# Tuning a minibinder against a transglycosylase SLT domain

The target was a transglycosylase SLT domain-containing protein from Alphaproteobacteria, and the binder was a 64-residue miniprotein with three helices.

Target sequence: MSRFIWATALAVLLASCGARYQPPHNMDDACSIATERPKYMRAFKAAERKWGVPVHVQMATIYHESSFRGNARTPFRYVLGILPVGRQSSAYGYSQALDGTWDDYRAATGKRRARRDRMDDAADFIGWYMTKSRDRNGIALTDARNQYLAYHEGHSGYARGSHNAKSWLLRTSGNVESRSAMYARQLASCSR

Starting binder: FSERDRRKLIRLMREQLERKRRGISSDDPESIAVQEELYNSMMMYAASLGSQVLFNKLWRIFFR

The site spanned helical stretches of the target around His64, His152 and Trp168, along with neighbouring loops, including the one carrying Phe76 and Leu80. Every structure and binding outcome here was computed rather than measured.

Each trial tested one binder mutation against the best design so far, called the reference.

## 1. Leu17 to Gln

Seemingly, the Leu17 to Gln variant had lower predicted affinity than the starting binder. This put a polar amide in place of a hydrophobic side chain in helix 1. Neither design settled into a reliable pose, so contacts could not explain the drop.

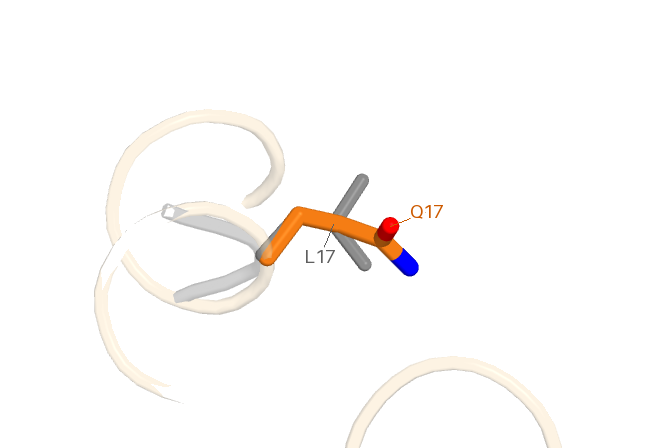
Leu17 to Gln in an overlay, with no target residue nearby; close-ups show old side chains in gray, new ones in orange and target residues in blue. Only one of the repeated predictions is pictured each time, with dashes for its possible hydrogen bonds; the text goes by what most predictions agree on, which may be fewer bonds.

## 2. Tyr39 to Gln

Predicted affinity following Tyr39 to Gln turned out lower. Helix 2 gave up an aromatic ring, but with the binder's placement still uncertain, the loss could not be traced to a contact.

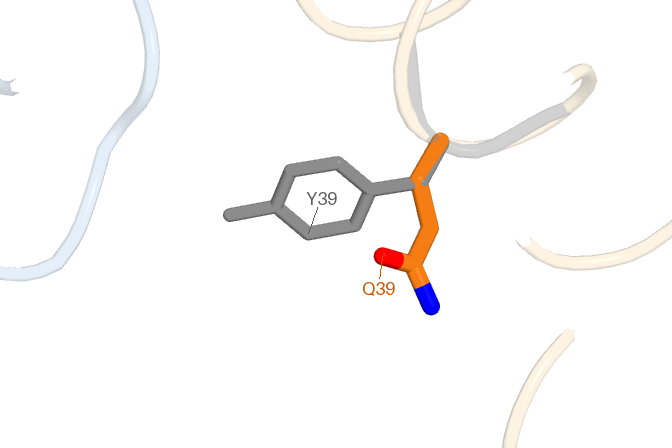
Tyr39 to Gln in an overlay, with no target residue close enough to draw.

## 3. Phe63 to Ala

Changing Phe63 to Ala was predicted to compromise binding. Alanine stripped most of the hydrophobic bulk from this helix 3 position, though there was no dependable pose to show what that bulk had touched.

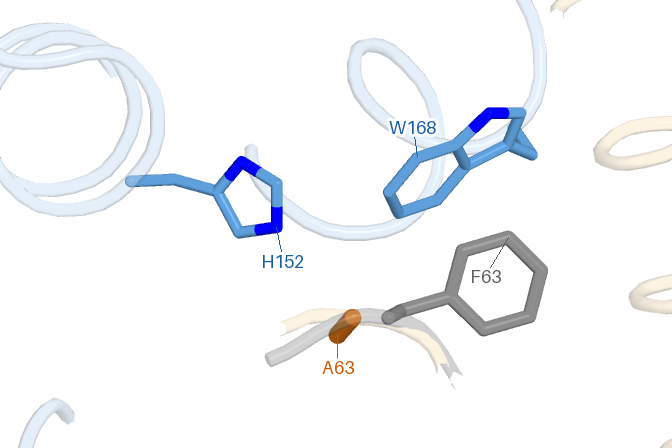
Phe63 to Ala, with the target's His152 and Trp168.

## 4. Arg64 to Val

With Arg64 to Val, the binder was expected to bind less tightly. Its last residue, just beyond helix 3, lost length and positive charge. Both poses were too uncertain to reveal a cause.

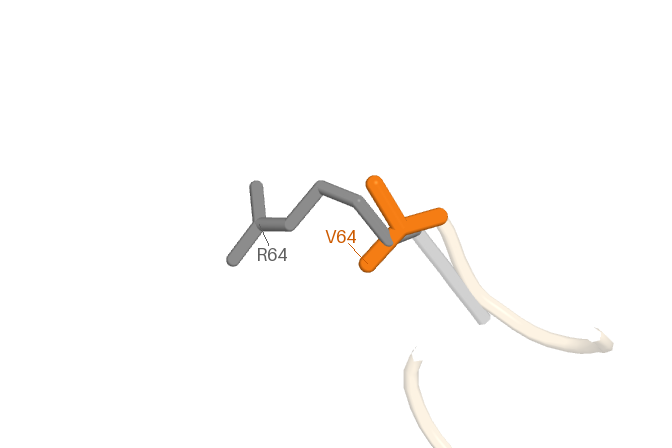
Arg64 to Val in an overlay, with no target residue in range.

## 5. Asp27 to Ala

The Asp27 to Ala mutant showed diminished binding in the prediction. It removed a negative charge from the loop between helices 1 and 2, again without a trustworthy pose. The starting binder remained the reference.

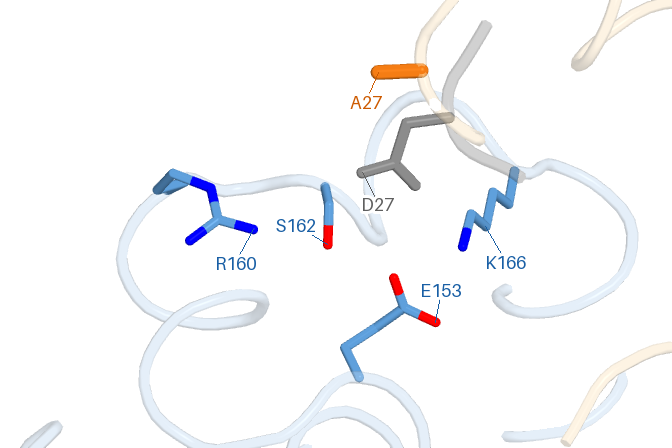
Asp27 to Ala, with the target's Glu153, Arg160, Ser162 and Lys166.

## 6. Trp59 to Phe

With Trp59 to Phe in place, the binder far outperformed the reference in predicted binding. A well-defined complex appeared, with Phe59 of helix 3 nestled against the target's His64, His152, Trp168 and Thr172. This largely aromatic pocket plausibly had room for a phenyl ring but not for tryptophan's larger indole. The variant became the reference.

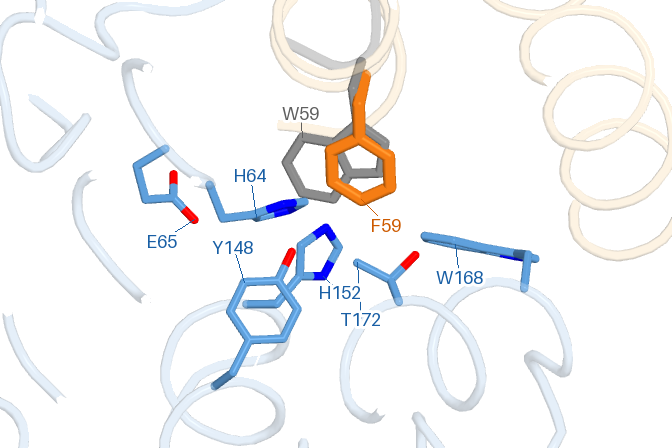
Trp59 to Phe, among the target's His64, Glu65, Tyr148, His152, Trp168 and Thr172.

## 7. Glu36 to Asp

Predicted affinity for the Glu36 to Asp variant seemed about the same as for the reference. From helix 2, Glu36 had hydrogen-bonded to the backbone of the target's Trp168 and formed a salt bridge with its Arg171. The shorter Asp bonded to the target's Ser167 instead, while binder Lys20 gained a hydrogen bond to the backbone of target Gln88. These gains may have offset the losses. Glu36 stayed.

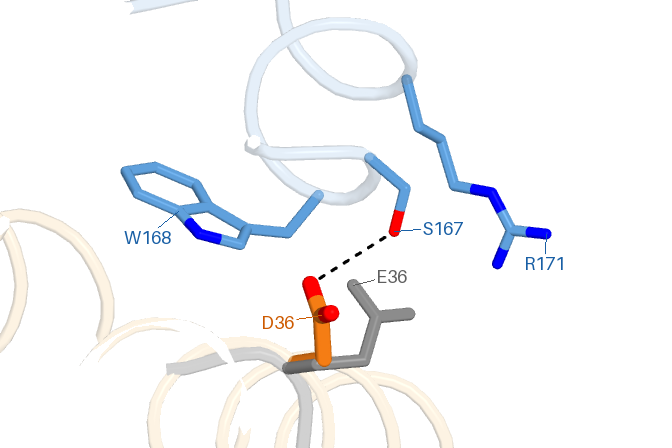
Glu36 to Asp, with the target's Ser167, Trp168 and Arg171.

## 8. Glu36 to Gln

After Glu36 to Gln, computed affinity came out far lower, and the pose became uncertain. Glutamine has glutamate's reach but no charge, so it could not form the salt bridge to the target's Arg171. Since Asp had been tolerated without that bridge, negative charge near this basic patch may have mattered more than the exact pairing.

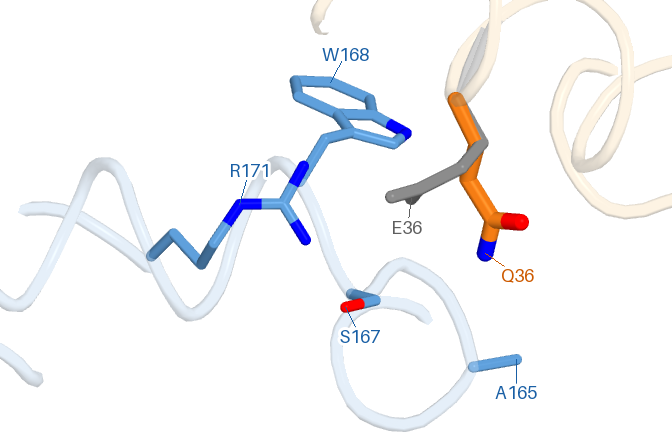
Glu36 to Gln in an overlay, with the target's Ala165, Ser167, Trp168 and Arg171.

## 9. Asn56 to Ile

Mutating Asn56 to Ile would severely compromise binding, according to the prediction. This helix 3 asparagine had hydrogen-bonded to the target's Ser67 and Tyr63 backbone. Isoleucine's side chain can make neither bond, which probably explained why no reliable pose remained.

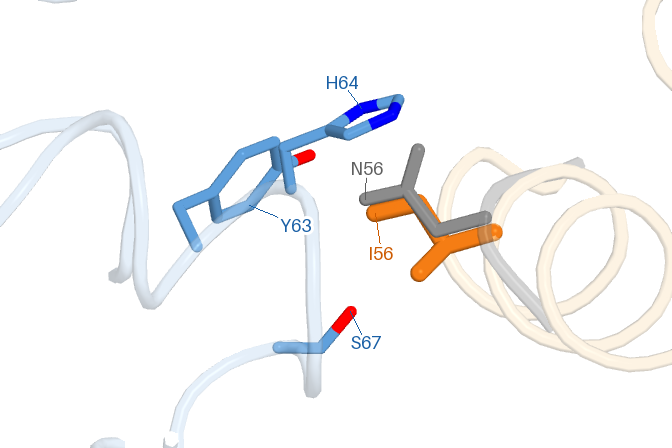
Asn56 to Ile in an overlay, with the target's Tyr63, His64 and Ser67.

## 10. Phe63 to Leu

With Phe63 to Leu, the binder was expected to bind more tightly. Like Phe, Leu rested against the target's Trp168 and hydrogen-bonded through its backbone to the target's His152. Elsewhere, binder Val53 and Phe62 gained packing against target Ser67 and Leu83, respectively, while binder Tyr39 lost a hydrogen bond to target Thr172.

Leucine may have let the helix settle better while keeping hydrophobic bulk that alanine had lacked in the starting background. It was carried forward.

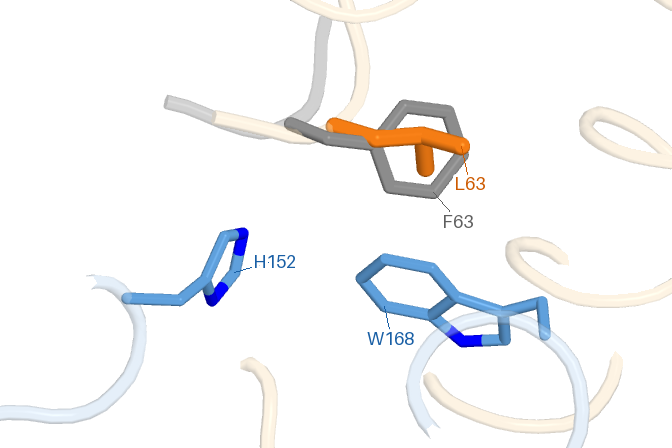
Phe63 to Leu, with the target's His152 and Trp168.

## 11. Phe59 to Tyr

The Phe59 to Tyr mutant had greatly diminished predicted binding. A single added hydroxyl left the binder without a clear pose. Together with the Trp result, this suggested that the pocket formed by the target's His64, His152, Trp168 and Thr172 had little room for anything larger or more polar than Phe.

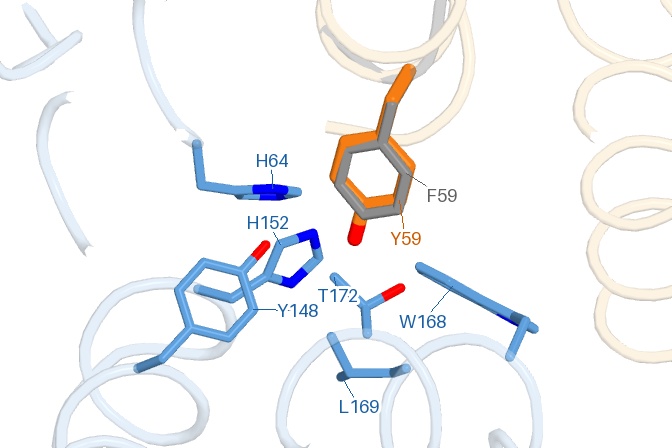
Phe59 to Tyr in an overlay, with the target's His64, Tyr148, His152, Trp168, Leu169 and Thr172.

## 12. Ser26 to Glu

Carrying Ser26 to Glu, the binder fell far short of the reference in predicted binding. This loop serine had only grazed the target's Lys166. An acid beside a lysine might look attractive, yet the pose lost its definition, and so faint a contact did not explain why.

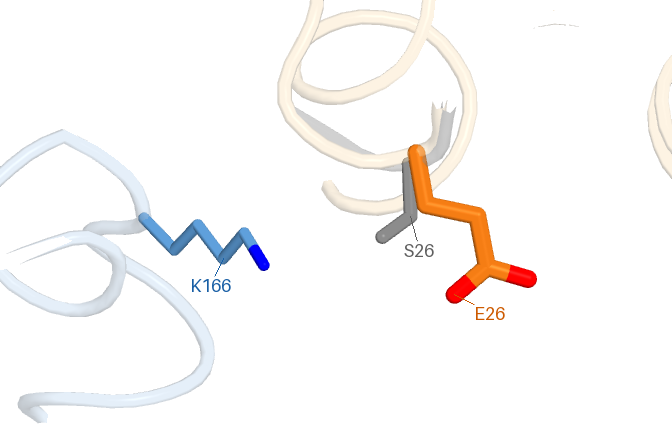
Ser26 to Glu in an overlay, with the target's Lys166.

## 13. Glu36 to Asp

Tested now alongside Leu63, Glu36 to Asp appeared to lower predicted affinity. Asp again bonded to the target's Ser167, giving up the Arg171 salt bridge and the Trp168 backbone bond, and this time packing against Trp168 as well. Binder Asp27 gained a salt bridge to target Arg160, apparently too little to compensate. A swap that had been neutral in one background was costly in another, and Glu36 stayed.

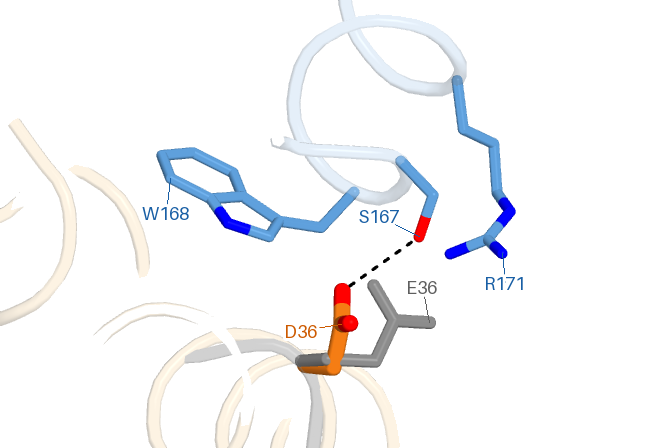
Glu36 to Asp, beside the target's Ser167, Trp168 and Arg171.

## 14. Tyr45 to His

Modelled affinity following Tyr45 to His turned out much lower, with no dependable pose. Tyr45, in helix 2, had lain against the target's Leu80. Histidine's smaller, more polar ring was probably a poor cover for that greasy loop residue.

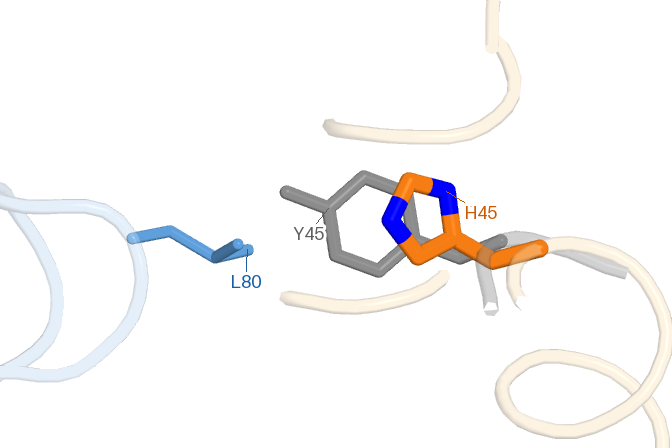
Tyr45 to His in an overlay, with the target's Leu80.

## 15. Phe62 to Arg

Switching Phe62 to Arg was predicted to damage binding badly. From helix 3, Phe62 had leaned on the target's Val79 and Leu83. Arginine brought a charge to those hydrophobic partners, a likely reason the binder no longer docked convincingly.

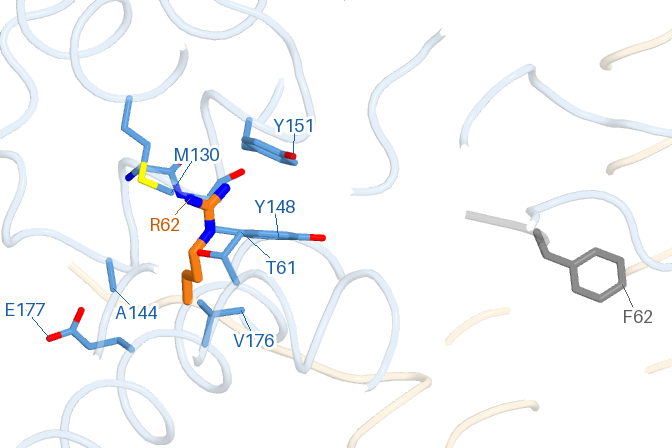
Phe62 to Arg in an overlay, with target residues including Thr61, Met130, Tyr148, Tyr151 and Glu177.

## 16. Met43 to Glu

With Met43 to Glu, tighter binding was expected. Neither side chain at this helix 2 position touched the target consistently, so contacts did not explain the gain. Glutamate may have suited the binder's own surface or overall charge better. This variant became the reference.

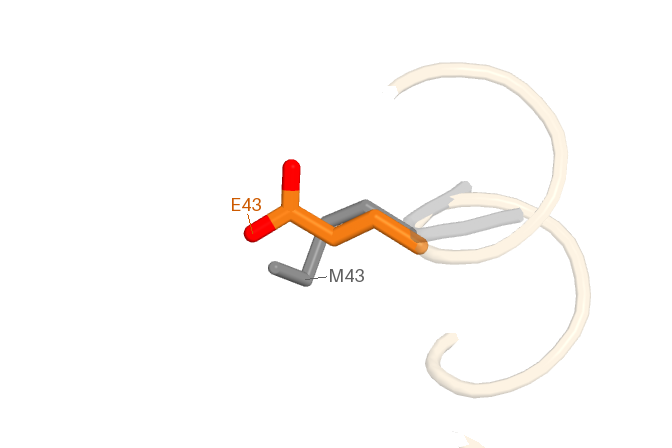
Met43 to Glu, with no target residue close enough to draw.

## 17. Val53 to Asn

In the Val53 to Asn mutant, predicted binding was diminished. Val53, in helix 3, had sat against the target's Ser67, whereas Asn only brushed the target's Met27. Binder Gln52 also lost its packing on target Tyr63, and binder Asn56 its bond to that residue's backbone. Valine seemed to help seat this whole stretch of helix, and it stayed.

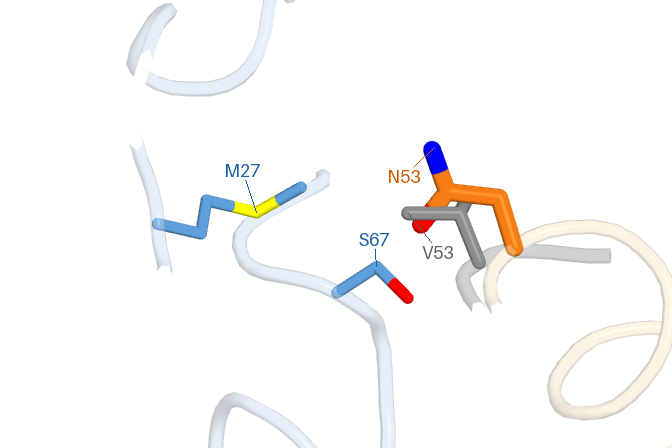
Val53 to Asn, with the target's Met27 and Ser67.

## 18. Leu17 to Ile

With Leu17 to Ile in place, the binder roughly matched the reference in predicted binding. Leu had touched the target's Gln88, while Ile touched its Leu83 instead. Given the earlier drop with Gln, hydrophobic character may have mattered more here than exact shape. Leu17 was kept.

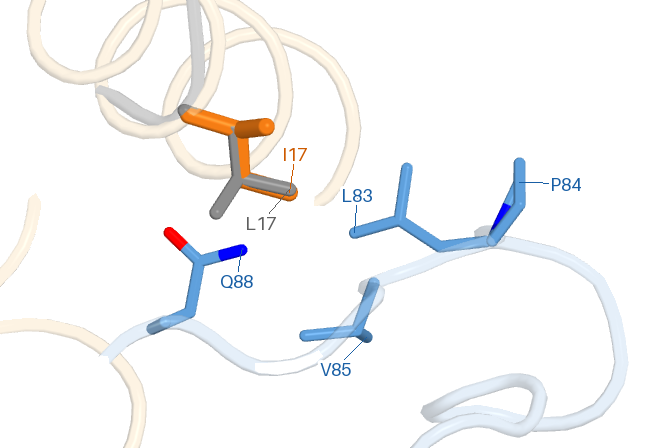
Leu17 to Ile, with the target's Leu83, Pro84, Val85 and Gln88.

## The final design and what the target wants

The best design came from trial 16 and combined Trp59 to Phe, Phe63 to Leu and Met43 to Glu. Its predicted binding was far better than the starting binder's, with a confidently modelled interface.

Final binder: FSERDRRKLIRLMREQLERKRRGISSDDPESIAVQEELYNSMEMYAASLGSQVLFNKLFRIFLR

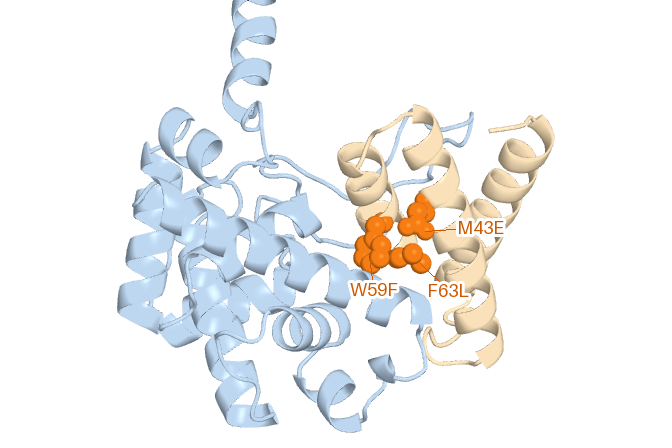
The final complex, with the target in pale blue, the binder in pale orange and side chains that differ from the start as orange spheres.

The predictions favored a helix 3 anchored by Phe59 in the target's His64, His152, Trp168 and Thr172 pocket, with Leu63 against target Trp168. That helix also did best with hydrogen-bonding Asn56, compact Val53 and hydrophobic Phe62.

In helix 2, they favored Glu36 reaching the target's Arg171, Tyr39 against its Trp168 and Arg171, Tyr45 covering its Leu80, and Glu43 outside the steady contacts. Helix 1 suited Leu or Ile at position 17, while its Leu9, Ile10 and Met13, all untested, also lay against target Leu80. At the edges, the final model paired binder Asp27 with target Arg160 and Lys166, and binder Arg64 with target Glu65, consistent with the early losses when those charges were removed.

The changes to avoid, by these predictions, were enlarging the ring at binder position 59, neutralizing Glu36, making Asn56 hydrophobic, placing Glu at position 26, and putting more polar or charged side chains at positions 17, 45, 53 and 62.